Substitutions in a nanobody designed against Replication factor A protein 3

The target is Replication factor A protein 3 from Chytridiomycetes, or possibly one domain of it: MNTPRVNSELIGNFKGKTVRIVGRVLSSMEDGTTILESSDGGQVKVKLTSTNGFQQDLYVEVIGKVESDMSIIESSTVEFGDAMDIDSYNKMVLLSLQFPDLF

The starting nanobody, numbered sequentially along its chain, is: QVQLVESGGGLVRTGGSLRLSCAASGSDLSNLIFKWYRQAPGLQREWIATIMVDGLVFYASSVEGRFTGSRENEETVYLYLNNLEPEDTAVYYCEVQYEDTGETYWGQGTQVTVSS

Co-folded model of the target and the binder:
């Protein structure tokens, strides 16, 4: 099964599973606690494990496991830039869940 | 180790188009994420586009609609530059990142010069 791409509204459907989520860094603490603004505007808490943190306003993809409290334990990241077409990403997320055979 | 070669740069008039390519060579060329950056003299390097392992492409807002990335195979990607303007003049760099490990490698860049 592929690692599904999600946004903050969908994350609760994937507890215990590994997902991909793209968001803008709102804050990133030295202990790895990071808050992302998801593509749908909601906030997601991420615990970074493979890096020390991100600069504010950077767009990143996080791959990680969804915990029972809706936070994500990160296993890998991809950095983009500080200006991304996030609305197109959100449309792709919604399409990928309606048509999983296409993704 | 991965080595990258960018190509396709050159001199073009305003409104023109170019196709850049980035070819990876070396061992273990699976699971590469390709990224395009550019850097004009005296400016910071700017992220342009990222081509994921599955071929999905994400763009910086500054180039959306004019630039198109595509993936030919695991080792080669393209960046199509359309409707070029003098402000697009820069060295264009390719970077790869292994999706699993995060390890990265950079190319040496290819010059794009847009004349008025």
């Amino acid at each position: 099964m592929n690692t599904p791409r999600v946004n903050s509204e969908l994350i609760g459907n994937f507890k215990g599973k590994t997902v991909r989520i793209v968001g803008r860094v709102l804050s990133s603490m030295e202990d790895g606690t990071t808050i992302l603004e998801s593509s749908d505007g909601g906030q997601v808490k991420v615990k970074l494990t493979s890096t020390n943190g991100f600069q504010q306003d950077l767009y990143v993809e996080v791959i990680g496991k969804v915990e029972s409290d809706m936070s994500i334990i990160e296993s890998s990241t991809v950095e983009f830039g500080d200006a991304m077409d996030i609305d197109s990403y959100n449309k792709m997320v919604l399409l990928s869940l309606q048509f999983p055979d296409l993704f | 180790q991965v080595q990258l070669v960018e190509s396709g740069g050159g001199l073009v008039r305003t409104g023109g188009s170019l196709r850049l390519s980035c070819a990876a060579s070396g061992s273990d060329l699976s699971n590469l994420i390709f990224k395009w950056y550019r850097q004009a003299p005296g400016l910071q390097r700017e992220w342009i586009a990222t081509i994921m392992v599955d071929g999905l492409v994400f763009y910086a807002s500054s180039v959306e609609g004019r630039f198109t990335g595509s993936r030919e195979n695991e080792e080669t990607v393209y960046l199509y530059l359309n409707n070029l303007e003098p402000e697009d003049t820069a060295v264009y760099y390719c970077e790869v990142q292994y999706e699993d490990t995060g390890e990265t490698y950079w190319g040496q860049g290819t010059q794009v010069t847009v004349s008025s």

Nothing here was measured in an experiment, so all structures and effects on binding are computational predictions.

The first round makes the substitution K35R in the nanobody's CDR1, where Lys35 forms a hydrogen bond to the backbone of target Glu79. Following K35R, predicted binding to the target is greatly reduced. The variant cannot be placed reliably on the target, so there are no new contacts to inspect. Arginine keeps the positive charge but ends in a broad, flat guanidinium group, which may not fit where lysine's compact amino group meets the backbone. The starting sequence remains the working design.

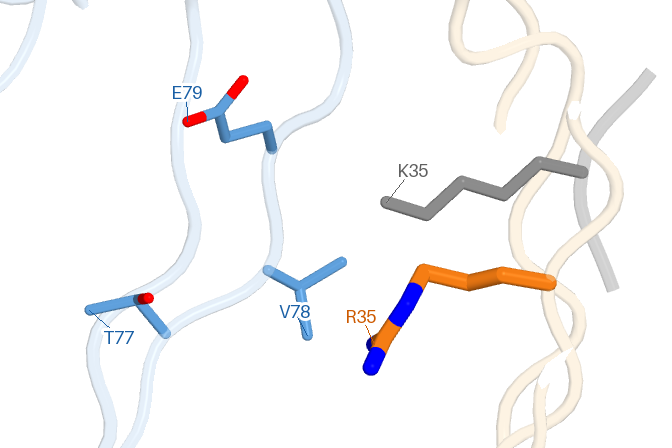
K35R is shown near target Thr77, Val78 and Glu79, with the old side chain in gray, the new one in orange and the target's residues in blue. The close-ups each come from a single predicted structure, whose polar contacts are dashed; the text counts only contacts that most of the models share.

The next round makes T50A in CDR2, where Thr50 packs against target Phe80. The predicted affinity is an improvement over the working design. Ala50 still touches Phe80, and the nanobody gains contacts elsewhere, between its Met52 and target Val78 and between its Glu99 and target Ile63. Removing threonine's branch and hydroxyl probably lets the surfaces settle closer around the aromatic ring. T50A joins the working design.

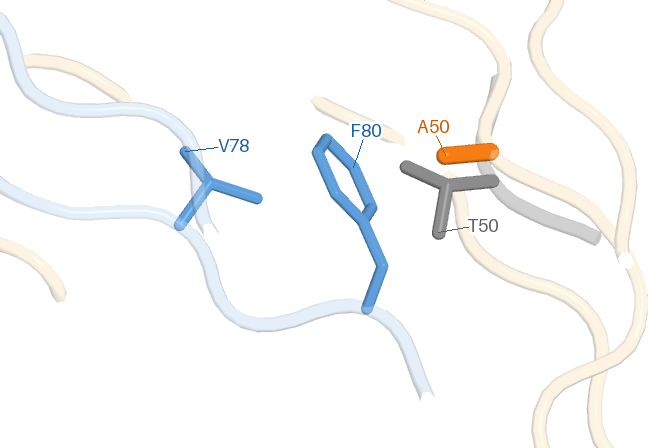
T50A is shown with target Val78 and Phe80.

Round three tries K35R again, now with Ala50 present. Here Lys35 rests against target Val78 as well as bonding to the backbone of Glu79. With K35R in place, predicted binding falls steeply. Again no dependable bound arrangement emerges. The smaller residue at position 50 does not seem to make arginine any easier to accommodate, and Lys35 stays.

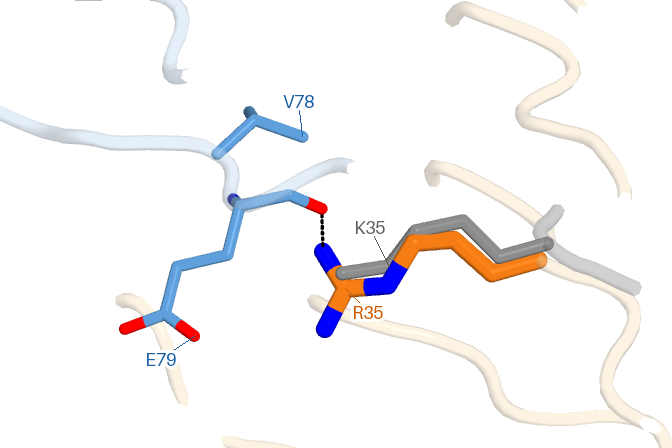
K35R is shown with target Val78 and Glu79.

Round four turns to CDR3 with Q97R. The nanobody's Gln97 makes a hydrogen bond to the backbone of target Thr77. The Q97R mutant is predicted to bind far less avidly than the working design. Its position on the target is uncertain, which leaves any explanation tentative. A backbone partner has little freedom to move, so a longer, charged side chain may struggle to meet it as glutamine does. The substitution is dropped.

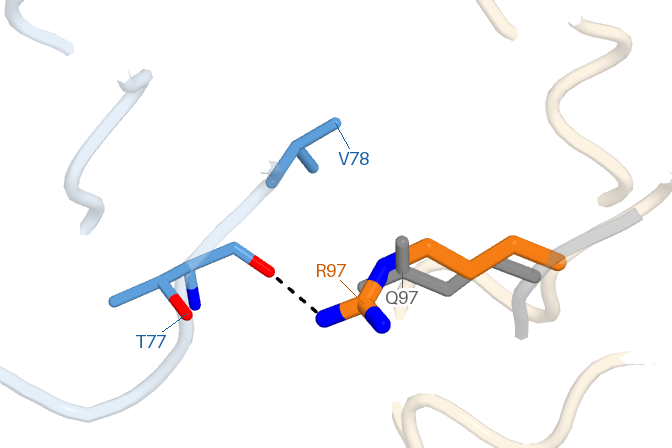
Q97R is shown with target Thr77 and Val78.

Round five makes E99I, also in CDR3. Glu99 forms a salt bridge with target Arg20 and touches Ile63, while lying near the like charge of target Glu61. For the E99I variant, the predicted affinity holds roughly steady. Ile99 keeps the contact with Ile63, and the nanobody's Asp54 picks up a salt bridge with Arg20. Losing the original bridge may be offset by that new pairing and by relief from repulsion with Glu61. With no clear gain, the working design keeps Glu99.

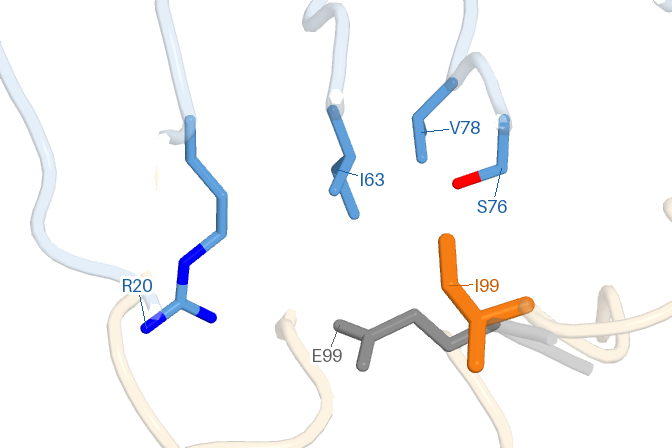
E99I is shown with target Arg20, Ile63, Ser76 and Val78.

Round six makes S30D in CDR1, at a serine with no persistent contact to the target. Following S30D, predicted binding is essentially unaltered. Asp30 also finds no lasting partner, so the added charge probably sits too far from the target to matter. Ser30 is retained.

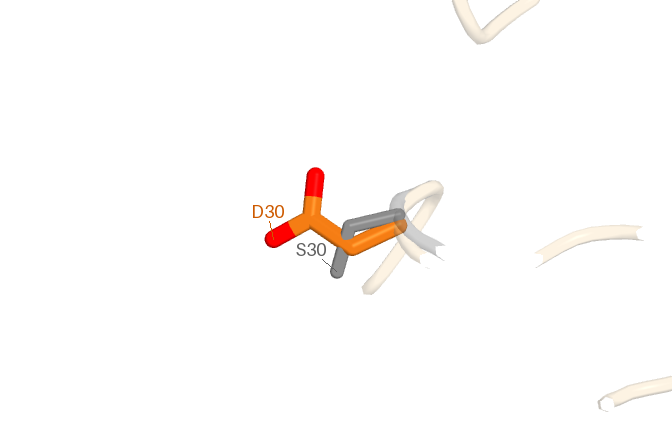
S30D is shown without target residues, as none lies close enough to be drawn.

Round seven makes A50Y, replacing the CDR2 alanine that lies against target Phe80. The predicted affinity shows a large decline from the working design. The modelling yields no trustworthy complex. Aromatic rings often pack well together, but they need room to do so. Read alongside T50A, this result suggests a tight space where a small side chain is preferable. Ala50 stays.

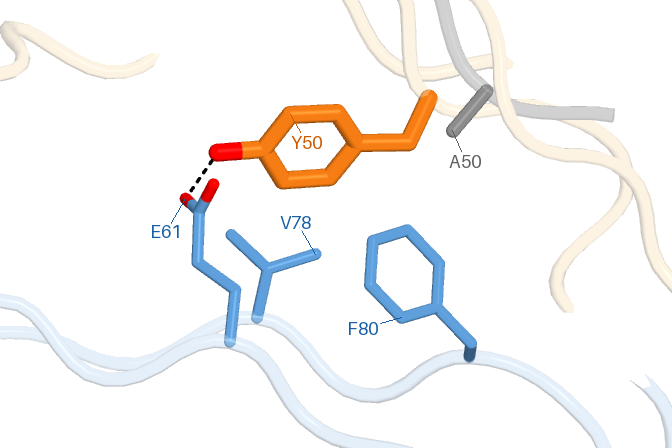
A50Y is shown with target Glu61, Val78 and Phe80.

Round eight makes Q97E, at the CDR3 glutamine that bonds to the backbone of target Thr77. With Q97E in place, predicted binding falls sharply. No convincing binding mode is found. Glutamate has almost the same shape as glutamine, but it is negatively charged and cannot normally donate a hydrogen bond. If Gln97 donates to a backbone carbonyl, glutamate would replace that bond with an unfavorable meeting of oxygens. The working design keeps Gln97.

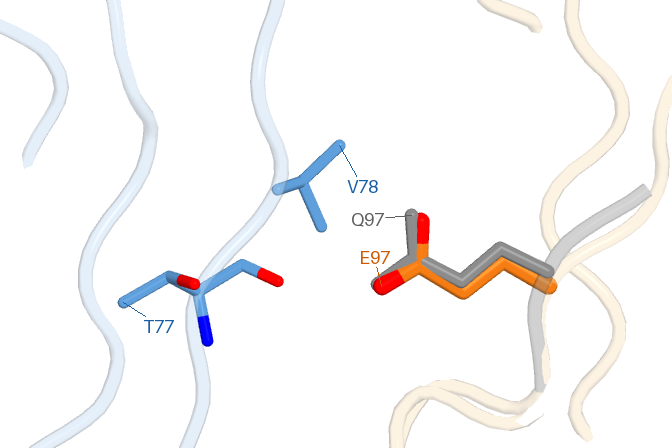
Q97E is shown with target Thr77 and Val78.

Round nine makes L56V in CDR2, where Leu56 lies against target Arg5, Met92 and Phe103. The L56V mutant should, by prediction, bind more avidly than the working design. Val56 still touches Arg5 and Met92 but no longer reaches Phe103, so the contacts alone do not explain the gain. One possibility is that a shorter, less flexible side chain fits more easily while keeping the site nonpolar. L56V is carried forward alongside T50A.

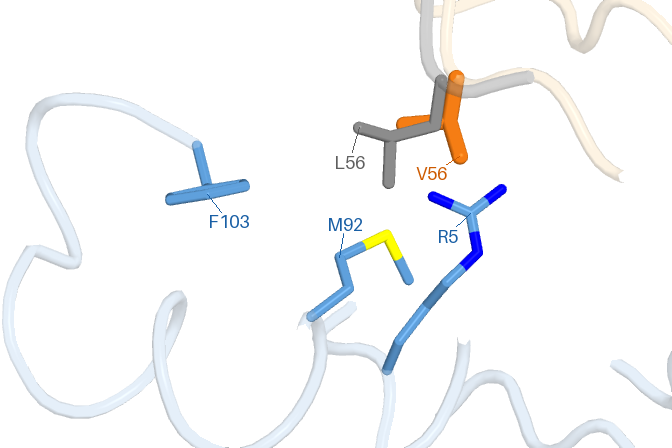
L56V is shown with target Arg5, Met92 and Phe103.

Round ten makes K35H in CDR1, where Lys35 still contacts target Val78 and the backbone of Glu79. For the K35H variant, the predicted affinity declines steeply. The variant has no well-defined placement on the target. Histidine is shorter, more rigid and usually uncharged. Together with the arginine results, this suggests that the site needs lysine's particular combination of a slender, flexible chain and a small charged tip. Lys35 is kept.

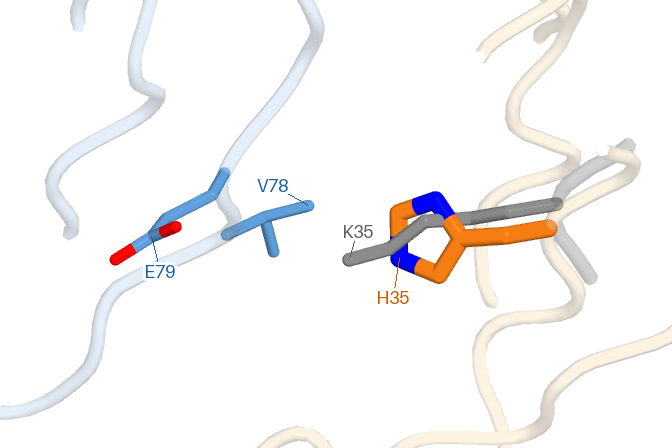
K35H is shown with target Val78 and Glu79.

Round eleven revisits Q97R, now with Val56 in the working design and Gln97 still bonded to the backbone of target Thr77. Following Q97R, predicted binding is reduced. The loss is milder than before, and this time a complex is modelled in which Arg97 keeps the backbone hydrogen bond. The contacts therefore do not account for the decline, although arginine's extra length or charge may carry a cost even when the bond forms. Gln97 remains.

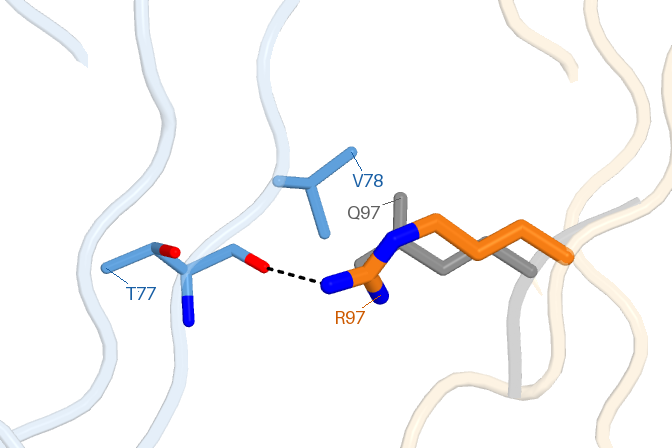
Q97R is shown with target Thr77 and Val78.

Round twelve makes D54N in CDR2, where Asp54 forms a salt bridge with target Arg5. The predicted affinity drops far below that of the working design. No reliable docked structure is obtained. Asparagine preserves aspartate's size while removing its charge, so the result points to the attraction to Arg5 as an important anchor. Asp54 stays.

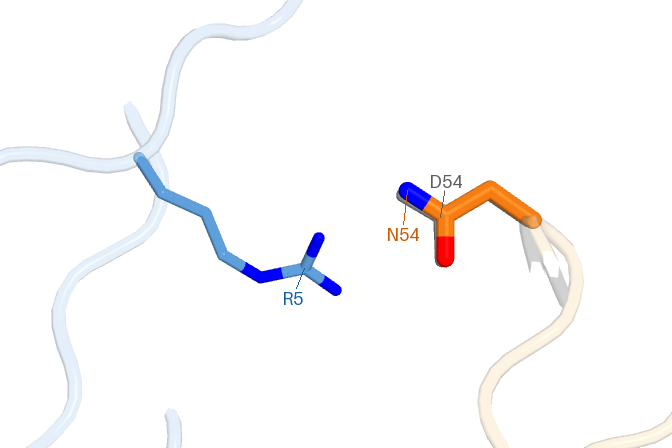
D54N is shown near target Arg5, with the variant laid onto the earlier design's pose.

Round thirteen makes F58P in CDR2. Phe58 spreads across target Arg5, Val22, Phe80, Met84, Tyr89 and Met92. With F58P in place, predicted binding rises. Pro58 touches only Phe80, Met84 and Tyr89, but the nanobody's nearby Val56 now reaches target Tyr89 and Phe103. The nanobody's Ser61 loses its packing against target Ala83 and a hydrogen bond to the backbone of Met84. Proline's compact nonpolar ring may let this stretch seat differently, and its restricted backbone may help hold that shape, although the mixed contact changes do not settle the reason. F58P joins T50A and L56V in the working design.

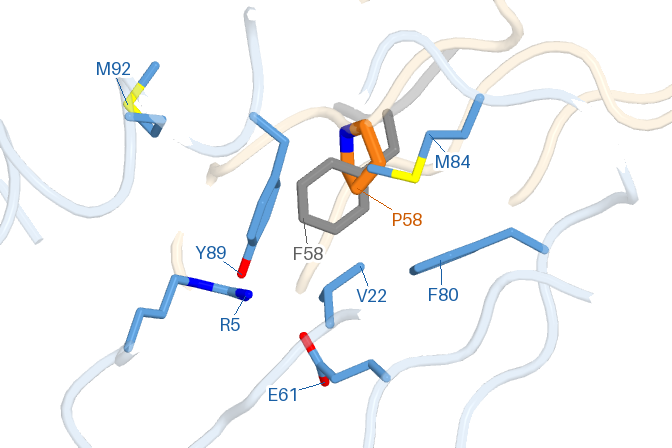
F58P is shown with target Arg5, Val22, Glu61, Phe80, Met84, Tyr89 and Met92.

Round fourteen makes D54E, at the CDR2 aspartate paired with target Arg5. The D54E mutant is expected to bind less avidly than the working design. Glu54 keeps the salt bridge, but the nanobody's Val56 loses contact with target Tyr89. The extra methylene may shift the loop as it accommodates the bridge. Taken with D54N, this suggests that charge matters most here and that length matters too. The working design keeps Asp54.

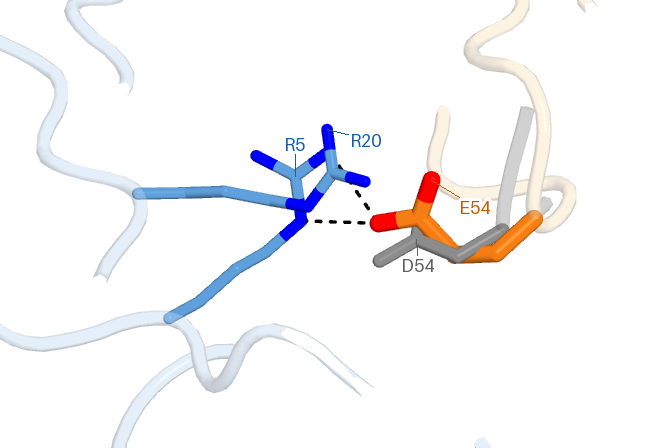
D54E is shown with target Arg5 and Arg20.

Round fifteen makes V56E in CDR2, where Val56 now nestles against target Arg5, Tyr89, Met92 and Phe103. For the V56E variant, the predicted affinity declines greatly. Glu56 still touches Arg5 and Met92, but it loses both aromatic partners and forms no salt bridge with the arginine. A carboxylate is probably costly to place on this largely nonpolar patch, even with a positive residue nearby. Val56 is retained.

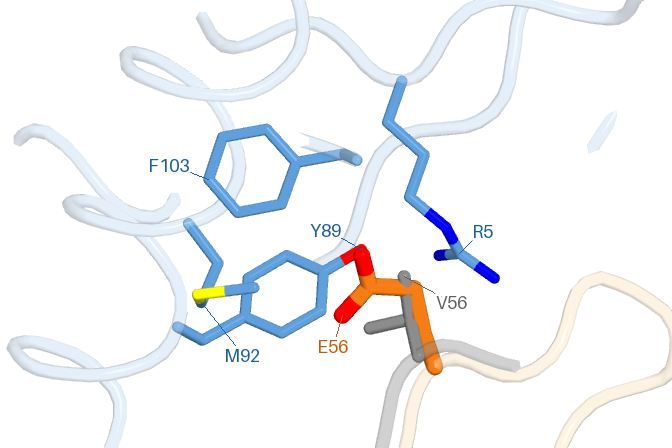
V56E is shown with target Arg5, Tyr89, Met92 and Phe103.

Round sixteen makes Q97S in CDR3, where Gln97 continues to bond to the backbone of target Thr77. Following Q97S, predicted binding is strongly reduced. Ser97 makes no lasting contact with the target, and the nanobody's Lys35 no longer rests against target Val78. Serine can donate a hydrogen bond but is probably too short to do so here. Of the residues tried, only glutamine appears to combine the reach, donor group and neutrality that suit this position, and it stays.

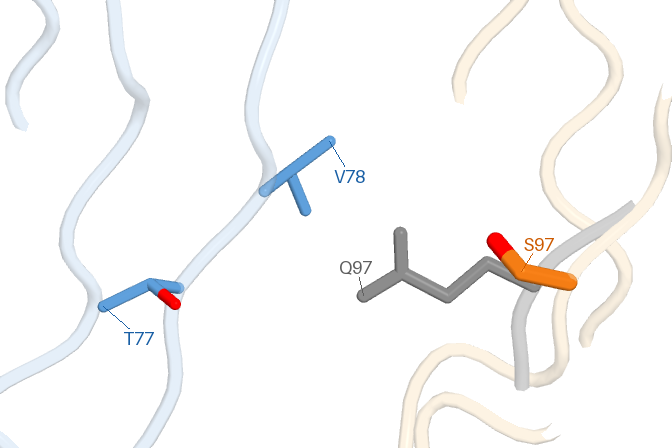
Q97S is shown with target Thr77 and Val78.

The best design overall carries T50A, L56V and F58P. It is predicted to bind far better than the starting nanobody, and its interface is modelled with confidence. Its sequence is: QVQLVESGGGLVRTGGSLRLSCAASGSDLSNLIFKWYRQAPGLQREWIAAIMVDGVVPYASSVEGRFTGSRENEETVYLYLNNLEPEDTAVYYCEVQYEDTGETYWGQGTQVTVSS

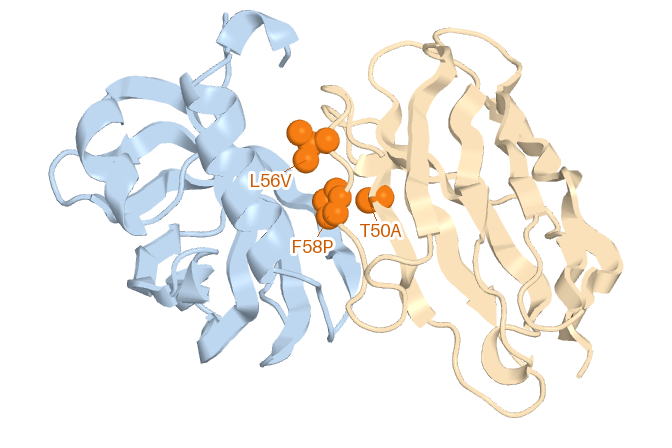
The whole final complex is shown with the target in pale blue, the nanobody in pale orange and the side chains that differ from the start as orange spheres.

For this target, the predictions favor compact nonpolar side chains in CDR2, with alanine at nanobody position 50 against target Phe80, valine at 56 against Arg5, Tyr89, Met92 and Phe103, and proline at 58 against Phe80, Met84 and Tyr89. Each is smaller than the residue it replaces, which suggests that fit matters more here than bulk. The nanobody's Ile33, Trp47 and Met52 add packing around target Val78 and Phe80, while its Tyr59 and Ser61 make backbone hydrogen bonds with target Asp85 and Ala83, although none of these positions was varied.

The predictions also favor keeping the nanobody's polar anchors as they are: Lys35 for the backbone of target Glu79, Gln97 for the backbone of Thr77, and the short, negative Asp54 for Arg5. Nanobody positions 30 and 99 tolerate the substitutions tried, without clear benefit. The changes to avoid are a bulky ring at 50, a negative charge at 56, and swaps at 35, 54 or 97 that alter length, shape or charge, however conservative they look in the sequence.